# Mutating a nanobody against the ParE toxin

The target is the ParE toxin of the parDE type II toxin-antitoxin system from Bacillota.

Target sequence: MRIEISRQAEKDLAKIEMPIRKRIIKELLDLENSLAGKDIKKLKGEIDRWRLRVGDYHIIMTIDQDKVIILVLHIGHRREIYR

Starting nanobody, numbered sequentially along the chain: EVQLVESGGGLVQAGDSLRLSCTASGRGFDDYAYAWFRQAPGKEREFVSVIAVSRGSTDYADSVRGRFSISADSAKNTVYLQMNSLKPEDTAVYYCAVMHPLAFPIASDVNVPAHWGQGTQVTVSS

Predicted starting complex, target first:
Amino acid sequence: MRIEISRQAEKDLAKIEMPIRKRIIKELLDLENSLAGKDIKKLKGEIDRWRLRVGDYHIIMTIDQDKVIILVLHIGHRREIYR
Amino acid sequence: EVQLVESGGGLVQAGDSLRLSCTASGRGFDDYAYAWFRQAPGKEREFVSVIAVSRGSTDYADSVRGRFSISADSAKNTVYLQMNSLKPEDTAVYYCAVMHPLAFPIASDVNVPAHWGQGTQVTVSS
């Protein structure tokens, strides 16, 4: 899979402290190799919306299997309300 | 699938300048970040500089900041490292590496690059 990141997700990531930001980046890069063993769940009631969990953070993404692309849409702390 | 070929290394004197080139094969040159690493004899490979081509963002190791400059020419699929005010401690094999642009903030991690070039020797005599 190829990982792409939206402008919004870039902004979200830049606000996160470097130790956690580094962990999230490494998890996202690893998705290009395999989805196995990742905390990924399809979001109920939404078309092509997936959540990757890394620590206390949720990464919302789309997965286009035909184009072999994962698009990261936004990143937020799990205790915050997604908008 | 991406191949990286470094060139421009050589023997120079302290205070001299050199420009290294790294030519990338394959499509999508602008879609990547490229880094220079170096490895002196008996030492671990260390980060030198990184460029995210599409954004034009650059970063440098503290030891080379202000002396080295990284740039890219998308028309030639080539990344450059301009090395000014060279010191004997800059002596090393210099490697070009390619990585996902998402990795730019952590480009100094040697495990982040997807592919490496074969390296070019730079020797700075005192």

All structures and binding effects described here, however plausible, are computed predictions rather than measurements.

## 1. A114S

The A114S mutant is predicted to bind the target less well, so the starting design remains the incumbent, the best design so far. Ala114, in the binder's CDR3, has no stable contact with the target, yet with serine there the complex cannot be modelled reliably. The contacts do not explain why.

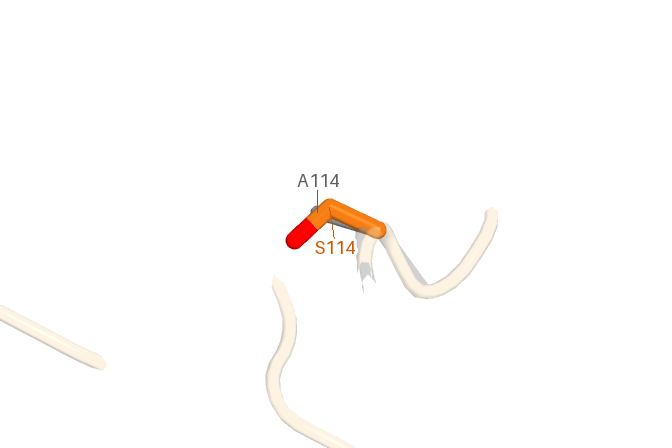
A114S overlaid on the earlier pose, with no target residue near enough to draw; close-ups show old side chains in gray, new ones in orange and target residues in blue. Only one of the repeated predictions is pictured each time, with dashes for its possible hydrogen bonds; a bond that most other predictions lack is treated as absent in the text.

## 2. S57T

S57T in the binder's CDR2 is expected to raise affinity, and the mutant becomes the incumbent. Neither residue keeps a contact with the target. Threonine's β-branch might steady the local backbone, but the interface offers no direct explanation.

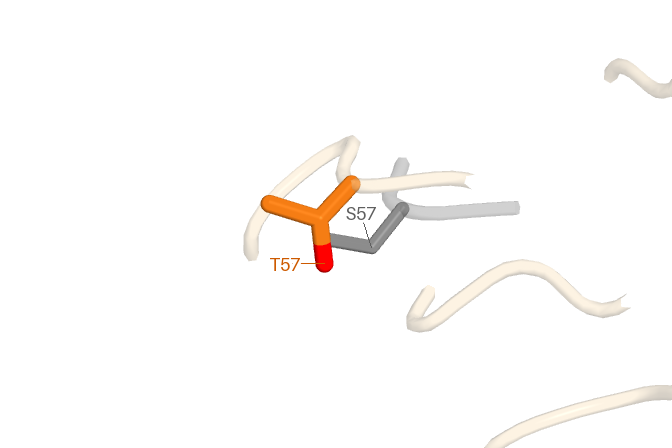
S57T, with no target residue close enough to draw.

## 3. R55Y and I106N

This double mutant shows greatly reduced predicted binding and is discarded. In the incumbent, Arg55 of CDR2 forms a salt bridge with the target's Glu10, while Ile106 of CDR3 rests against target residues Met18, Lys22 and Ile25. The mutations remove a charge and make a hydrophobic contact polar. No dependable pose emerges, and either change could be responsible.

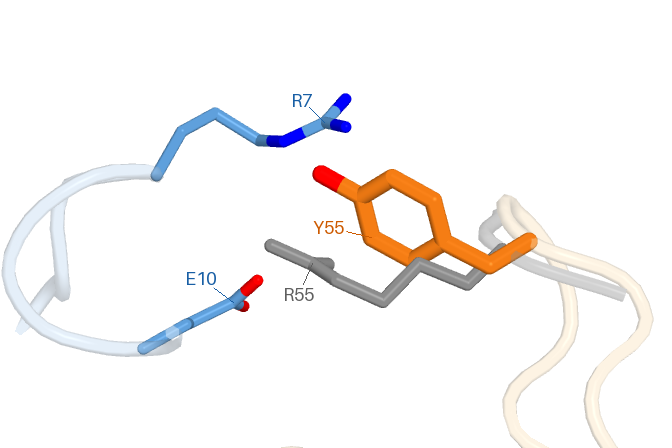
R55Y overlaid on the earlier pose, with target residues Arg7 and Glu10.

## 4. R55L and P105F

The R55L/P105F mutant brings neither gain nor loss in predicted binding, so the incumbent stays. Leu55 gives up the salt bridge to the target's Glu10. In CDR3, Pro105 contacts only the target's Ile25, whereas Phe105 also reaches Ile5, Glu10 and Leu13 and forms a backbone hydrogen bond with Arg21. A gain at one position may be cancelling a loss at the other.

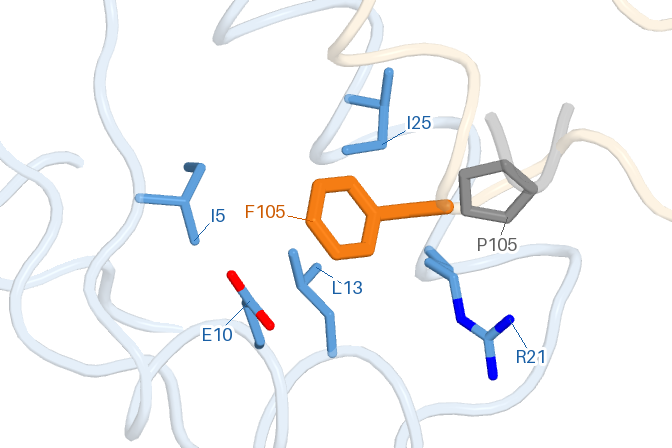
P105F with target residues Ile5, Glu10, Leu13, Arg21 and Ile25.

## 5. L102A and D109E

L102A and D109E, both in CDR3, are together expected to lower affinity sharply and are rejected. The binder's Leu102 lies against the target's Ile25, Leu28 and Leu29, and its Asp109 forms salt bridges with Lys22 and Lys26. Alanine removes most of the hydrophobic side chain, while glutamate extends the charge farther out. The binding mode becomes uncertain, and the two effects cannot be separated.

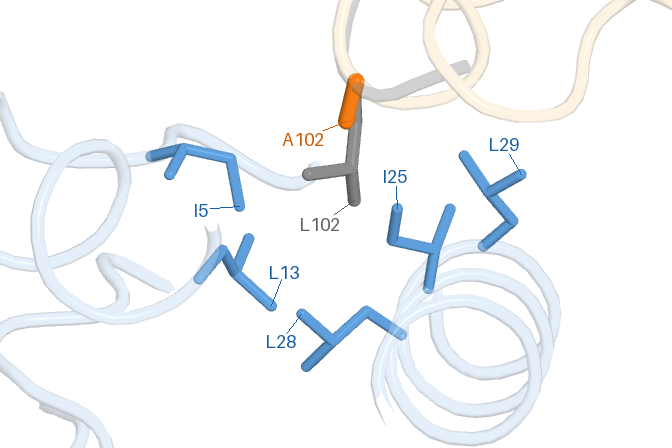
L102A with target residues Ile5, Leu13, Ile25, Leu28 and Leu29.

## 6. D109L

The D109L mutant shows much weaker modelled binding and is set aside. Leucine cannot reproduce the salt bridges from Asp109 to the target's Lys22 and Lys26, and the mutant finds no convincing placement. This single mutation suggests that the acid matters opposite these lysines.

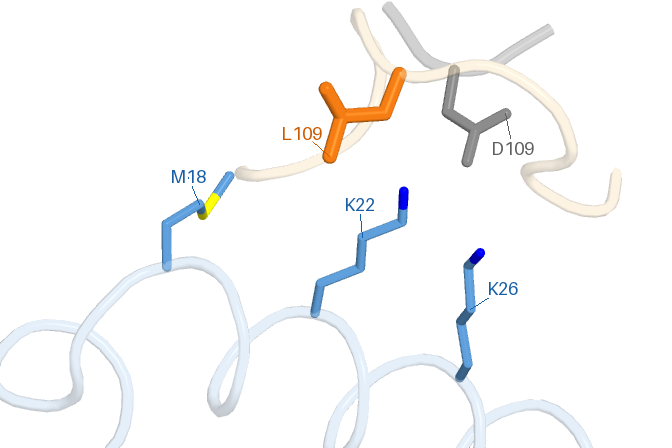
D109L with target residues Met18, Lys22 and Lys26.

## 7. P105G

The P105G mutant is predicted to bind less well and is dropped. Glycine loses proline's contact with the target's Ile25 and only grazes Met18. It also loosens a backbone that proline restrains, so both lost packing and added flexibility may contribute.

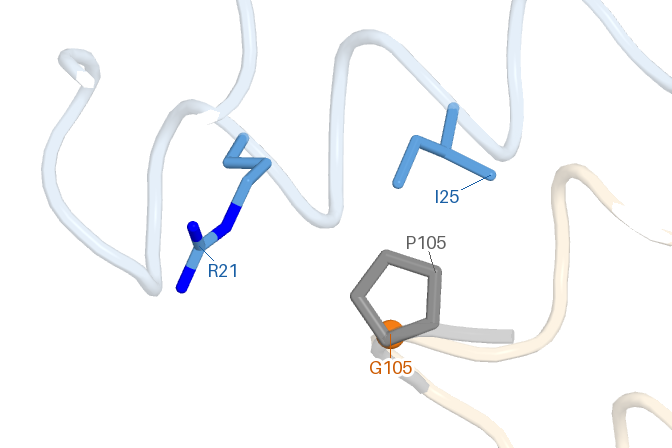
P105G with target residues Arg21 and Ile25.

## 8. P105Y

P105Y is expected to raise affinity and is carried forward alongside S57T. Like phenylalanine, Tyr105 extends beyond the target's Ile25 to Ile5, Glu10 and Leu13 and makes a backbone hydrogen bond with Arg21. It also hydrogen-bonds to Glu10. A ring with a polar tip seems well suited to a hydrophobic patch bordered by an acid.

Neighboring binder residues adjust. Arg55 gains a hydrogen bond to the backbone of the target's Ile5, Leu102 reaches Ile3, and Ile106 reaches Arg21, while His100 lets go of Ile3.

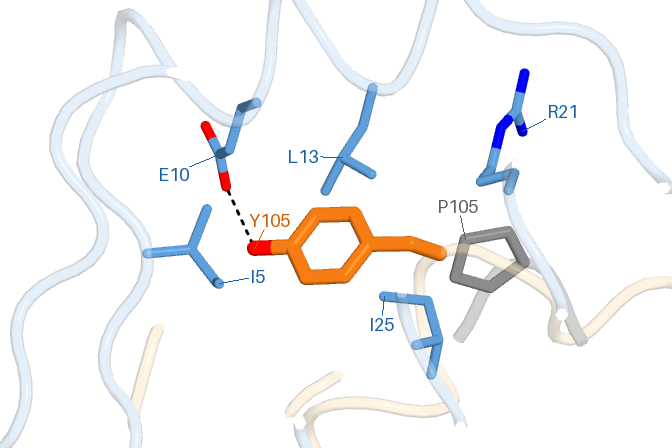
P105Y with target residues Ile5, Glu10, Leu13, Arg21 and Ile25.

## 9. R55I and Y105D

This pair shows reduced predicted binding, leaving the incumbent in place. Ile55 loses arginine's bonds to the target's Ile5 and Glu10. Asp105 forms a salt bridge with the target's Arg21 but gives up the ring's packing, and the binder shifts position. The new contacts apparently do not repay the combined losses.

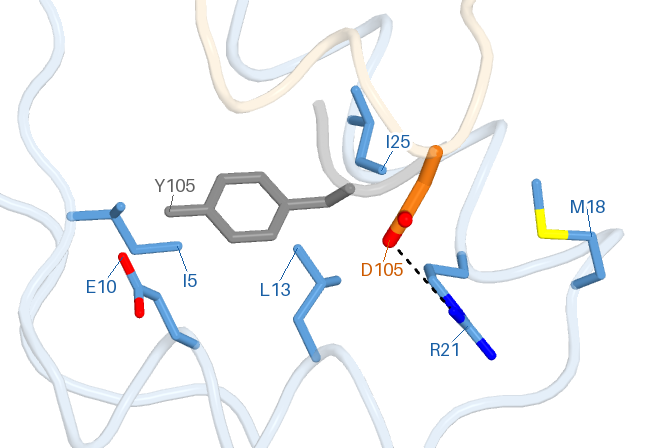
Y105D with target residues Ile5, Glu10, Leu13, Met18, Arg21 and Ile25.

## 10. D31R and A103L

The D31R/A103L mutant is predicted to bind better and becomes the incumbent. Position 31, in CDR1, reverses its charge but has no lasting target contact before or after. In CDR3, Ala103 brushes the target's Ile25, and Leu103 brushes Leu29 as well. Extra hydrophobic cover may help, but these contacts are faint and neither mutation can be credited alone.

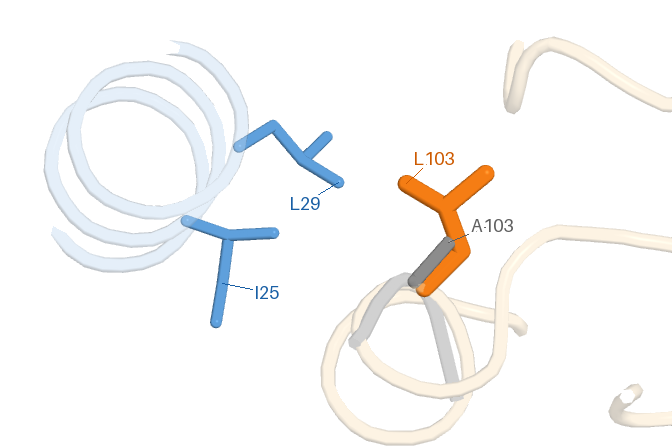
A103L with target residues Ile25 and Leu29.

## 11. I106E

I106E is expected to lower affinity severely and is rejected. The binder's Ile106 nestles among the target's Met18, Arg21, Lys22 and Ile25, and with glutamate no reliable complex is found. Despite the basic neighbors, the site probably favors nonpolar packing, since arginine and lysine have long hydrocarbon stems and burying a carboxylate is costly.

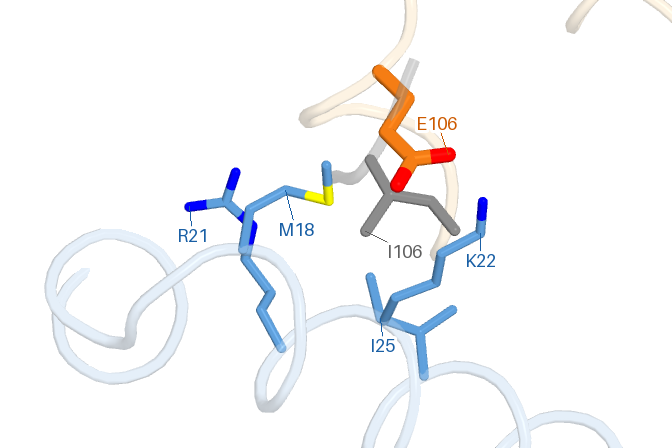
I106E with target residues Met18, Arg21, Lys22 and Ile25.

## 12. S54R and I106V

This double mutant shows essentially unchanged predicted binding and is not adopted. Position 54, in CDR2, makes no persistent target contact as either serine or arginine. Val106, one carbon smaller than isoleucine, still meets the target's Met18, Arg21, Lys22 and Ile25.

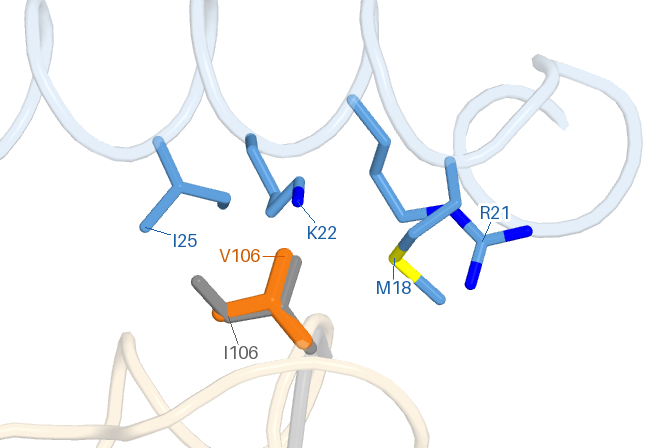
I106V in the double mutant, with target residues Met18, Arg21, Lys22 and Ile25.

## 13. I106V

The I106V single mutant offers no clear gain or loss in computed binding, and the incumbent keeps Ile106. Valine again preserves the same target contacts. The site appears to accept either β-branched hydrophobic side chain, and the previous result is unlikely to conceal large opposing effects.

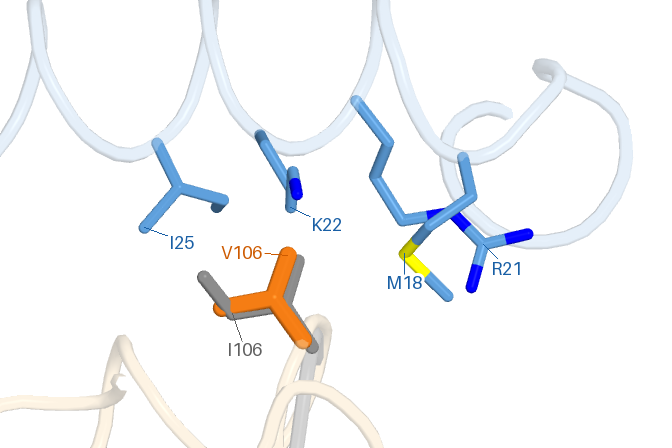
I106V alone, with target residues Met18, Arg21, Lys22 and Ile25.

## 14. L102T and Y105S

L102T with Y105S is expected to weaken binding drastically, and the pair is discarded. The binder's Leu102 covers the target's Ile3, Ile5, Leu28 and Leu29, next to the patch held by Tyr105. Small polar replacements probably leave much of this hydrophobic surface uncovered. The model settles on no trustworthy pose, and each mutation's share is unknown.

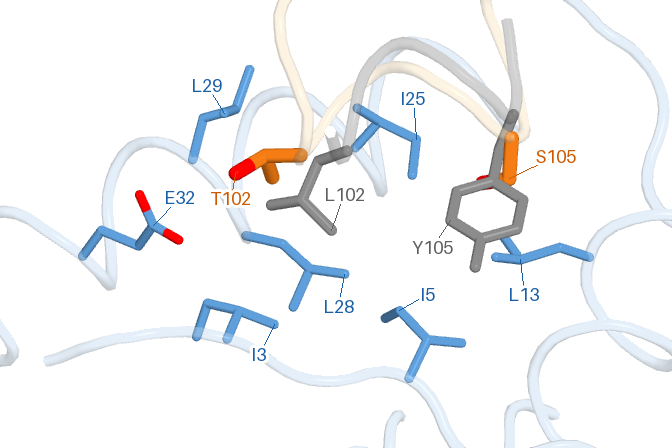
L102T and Y105S overlaid on the earlier pose, with target residues Ile3, Ile5, Leu13, Ile25, Leu28, Leu29 and Glu32.

## 15. Y105F and I106L

This mutant shows reduced predicted binding and is not kept. Phe105 retains the ring's packing but cannot hydrogen-bond to the target's Glu10, and Leu106 no longer touches Met18. The binder's Arg55 also loses its bond to the backbone of Ile5. Even conservative mutations can remove useful contacts, though the cost cannot be assigned to either one.

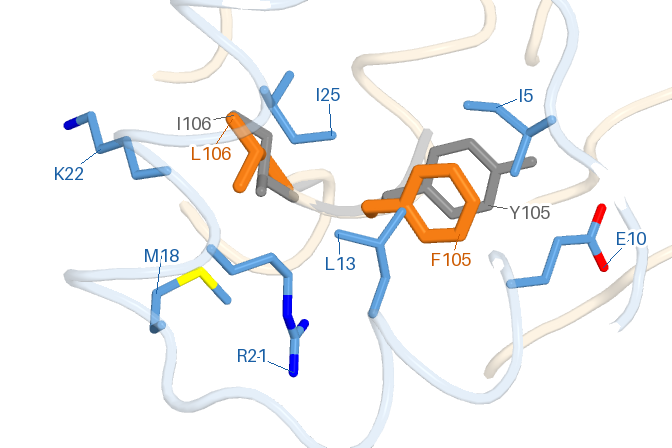
Y105F and I106L with target residues Ile5, Glu10, Leu13, Met18, Arg21, Lys22 and Ile25.

## 16. S54R

The S54R mutant is predicted to bind about as well as the incumbent, which stays. Ser54 has no regular partner, and Arg54 merely comes near the like charge of the target's Arg2. Any repulsion seems minor, perhaps because the flexible side chains can move apart.

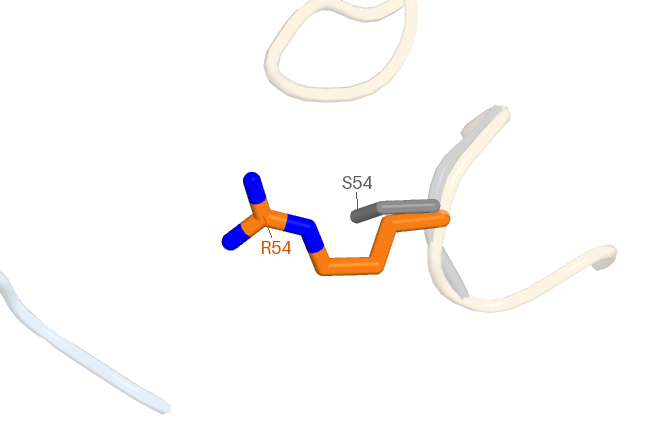
S54R, with no target residue close enough to draw.

## 17. N111D

N111D in the binder's CDR3 is expected to leave affinity intact and is not carried forward. Neither asparagine nor aspartate engages the target consistently. Unlike Asp109, the added acid has no basic partner there, which may explain its lack of effect.

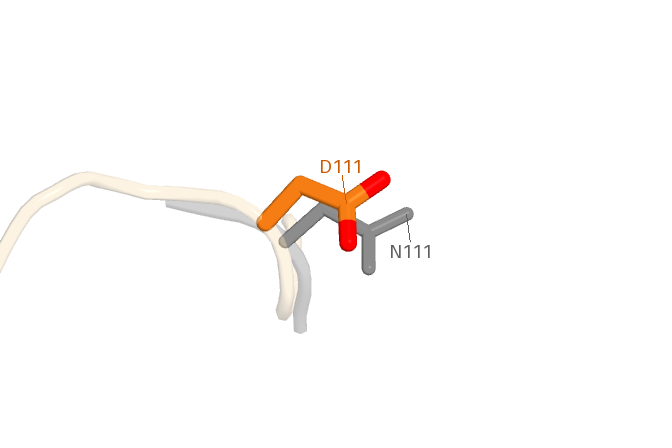
N111D, with no target residue close enough to draw.

## 18. Y105P

The Y105P reversion shows reduced modelled binding, so tyrosine stays. Proline contacts the target's Leu13 and Ile25 and keeps the backbone hydrogen bond with Arg21, but loses Ile5 and Glu10. The binder's Thr57 picks up a hydrogen bond to Glu10, apparently without making up the difference. Tyrosine's predicted advantage over proline thus holds in both directions.

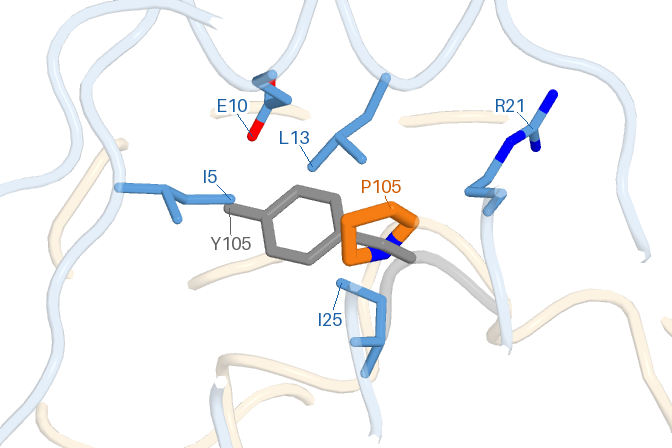
Y105P with target residues Ile5, Glu10, Leu13, Arg21 and Ile25.

## 19. L102D

The L102D mutant is predicted to bind far less well and is dropped. It puts a charge where leucine meets the target's Ile3, Ile5, Leu28 and Leu29, and no credible pose results. This isolates position 102 and, with the alanine and threonine double mutants, suggests a need for a sizeable hydrophobic side chain.

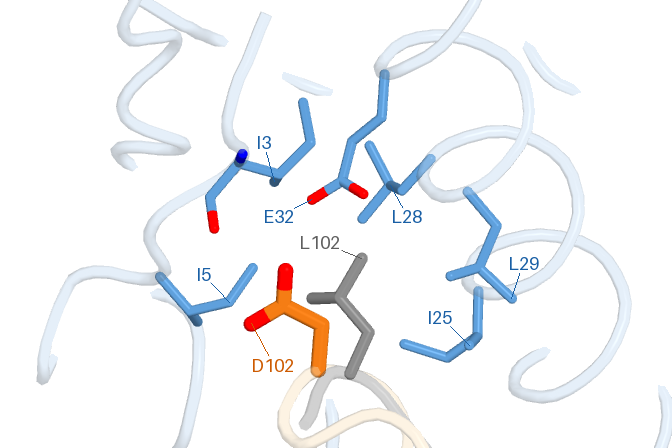
L102D overlaid on the earlier pose, with target residues Ile3, Ile5, Ile25, Leu28, Leu29 and Glu32.

## What the predictions favor

The best design overall carries D31R, S57T, A103L and P105Y. Its interface is modelled with confidence, and it is predicted to bind far better than the starting nanobody.

Final sequence: EVQLVESGGGLVQAGDSLRLSCTASGRGFDRYAYAWFRQAPGKEREFVSVIAVSRGTTDYADSVRGRFSISADSAKNTVYLQMNSLKPEDTAVYYCAVMHPLLFYIASDVNVPAHWGQGTQVTVSS

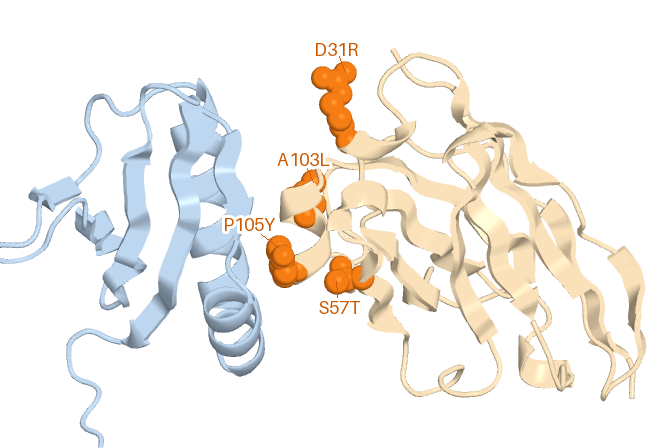
The final complex, with the target in pale blue, the binder in pale orange and side chains that differ from the start as orange spheres.

The predictions favor a hydrophobic CDR3 core laid across the target's strand residues Ile3 and Ile5 and the neighboring helical surface. Binder position 102 suits leucine, against Ile3, Ile5, Leu28 and Leu29. Position 105 does best with tyrosine, which covers Ile5, Leu13 and Ile25 while hydrogen-bonding to Glu10. Position 106 accepts isoleucine or valine against Met18, Ile25 and the stems of Arg21 and Lys22.

Polar contacts surround this core. The binder's Asp109 pairs with the target's Lys22, and its loss alone is predicted to be very costly. Arg55 pairs with Glu10, and His100 hydrogen-bonds to Glu32, although the former is never mutated alone and the latter not at all. The other retained mutations, at 31, 57 and 103, accompany predicted gains that the contacts do little to explain.

The predictions argue against acids at 102 or 106, small side chains at 105, a hydrophobic replacement for Asp109, and serine at 114. Charges added without a partner, as at 54 and 111, bring no expected benefit.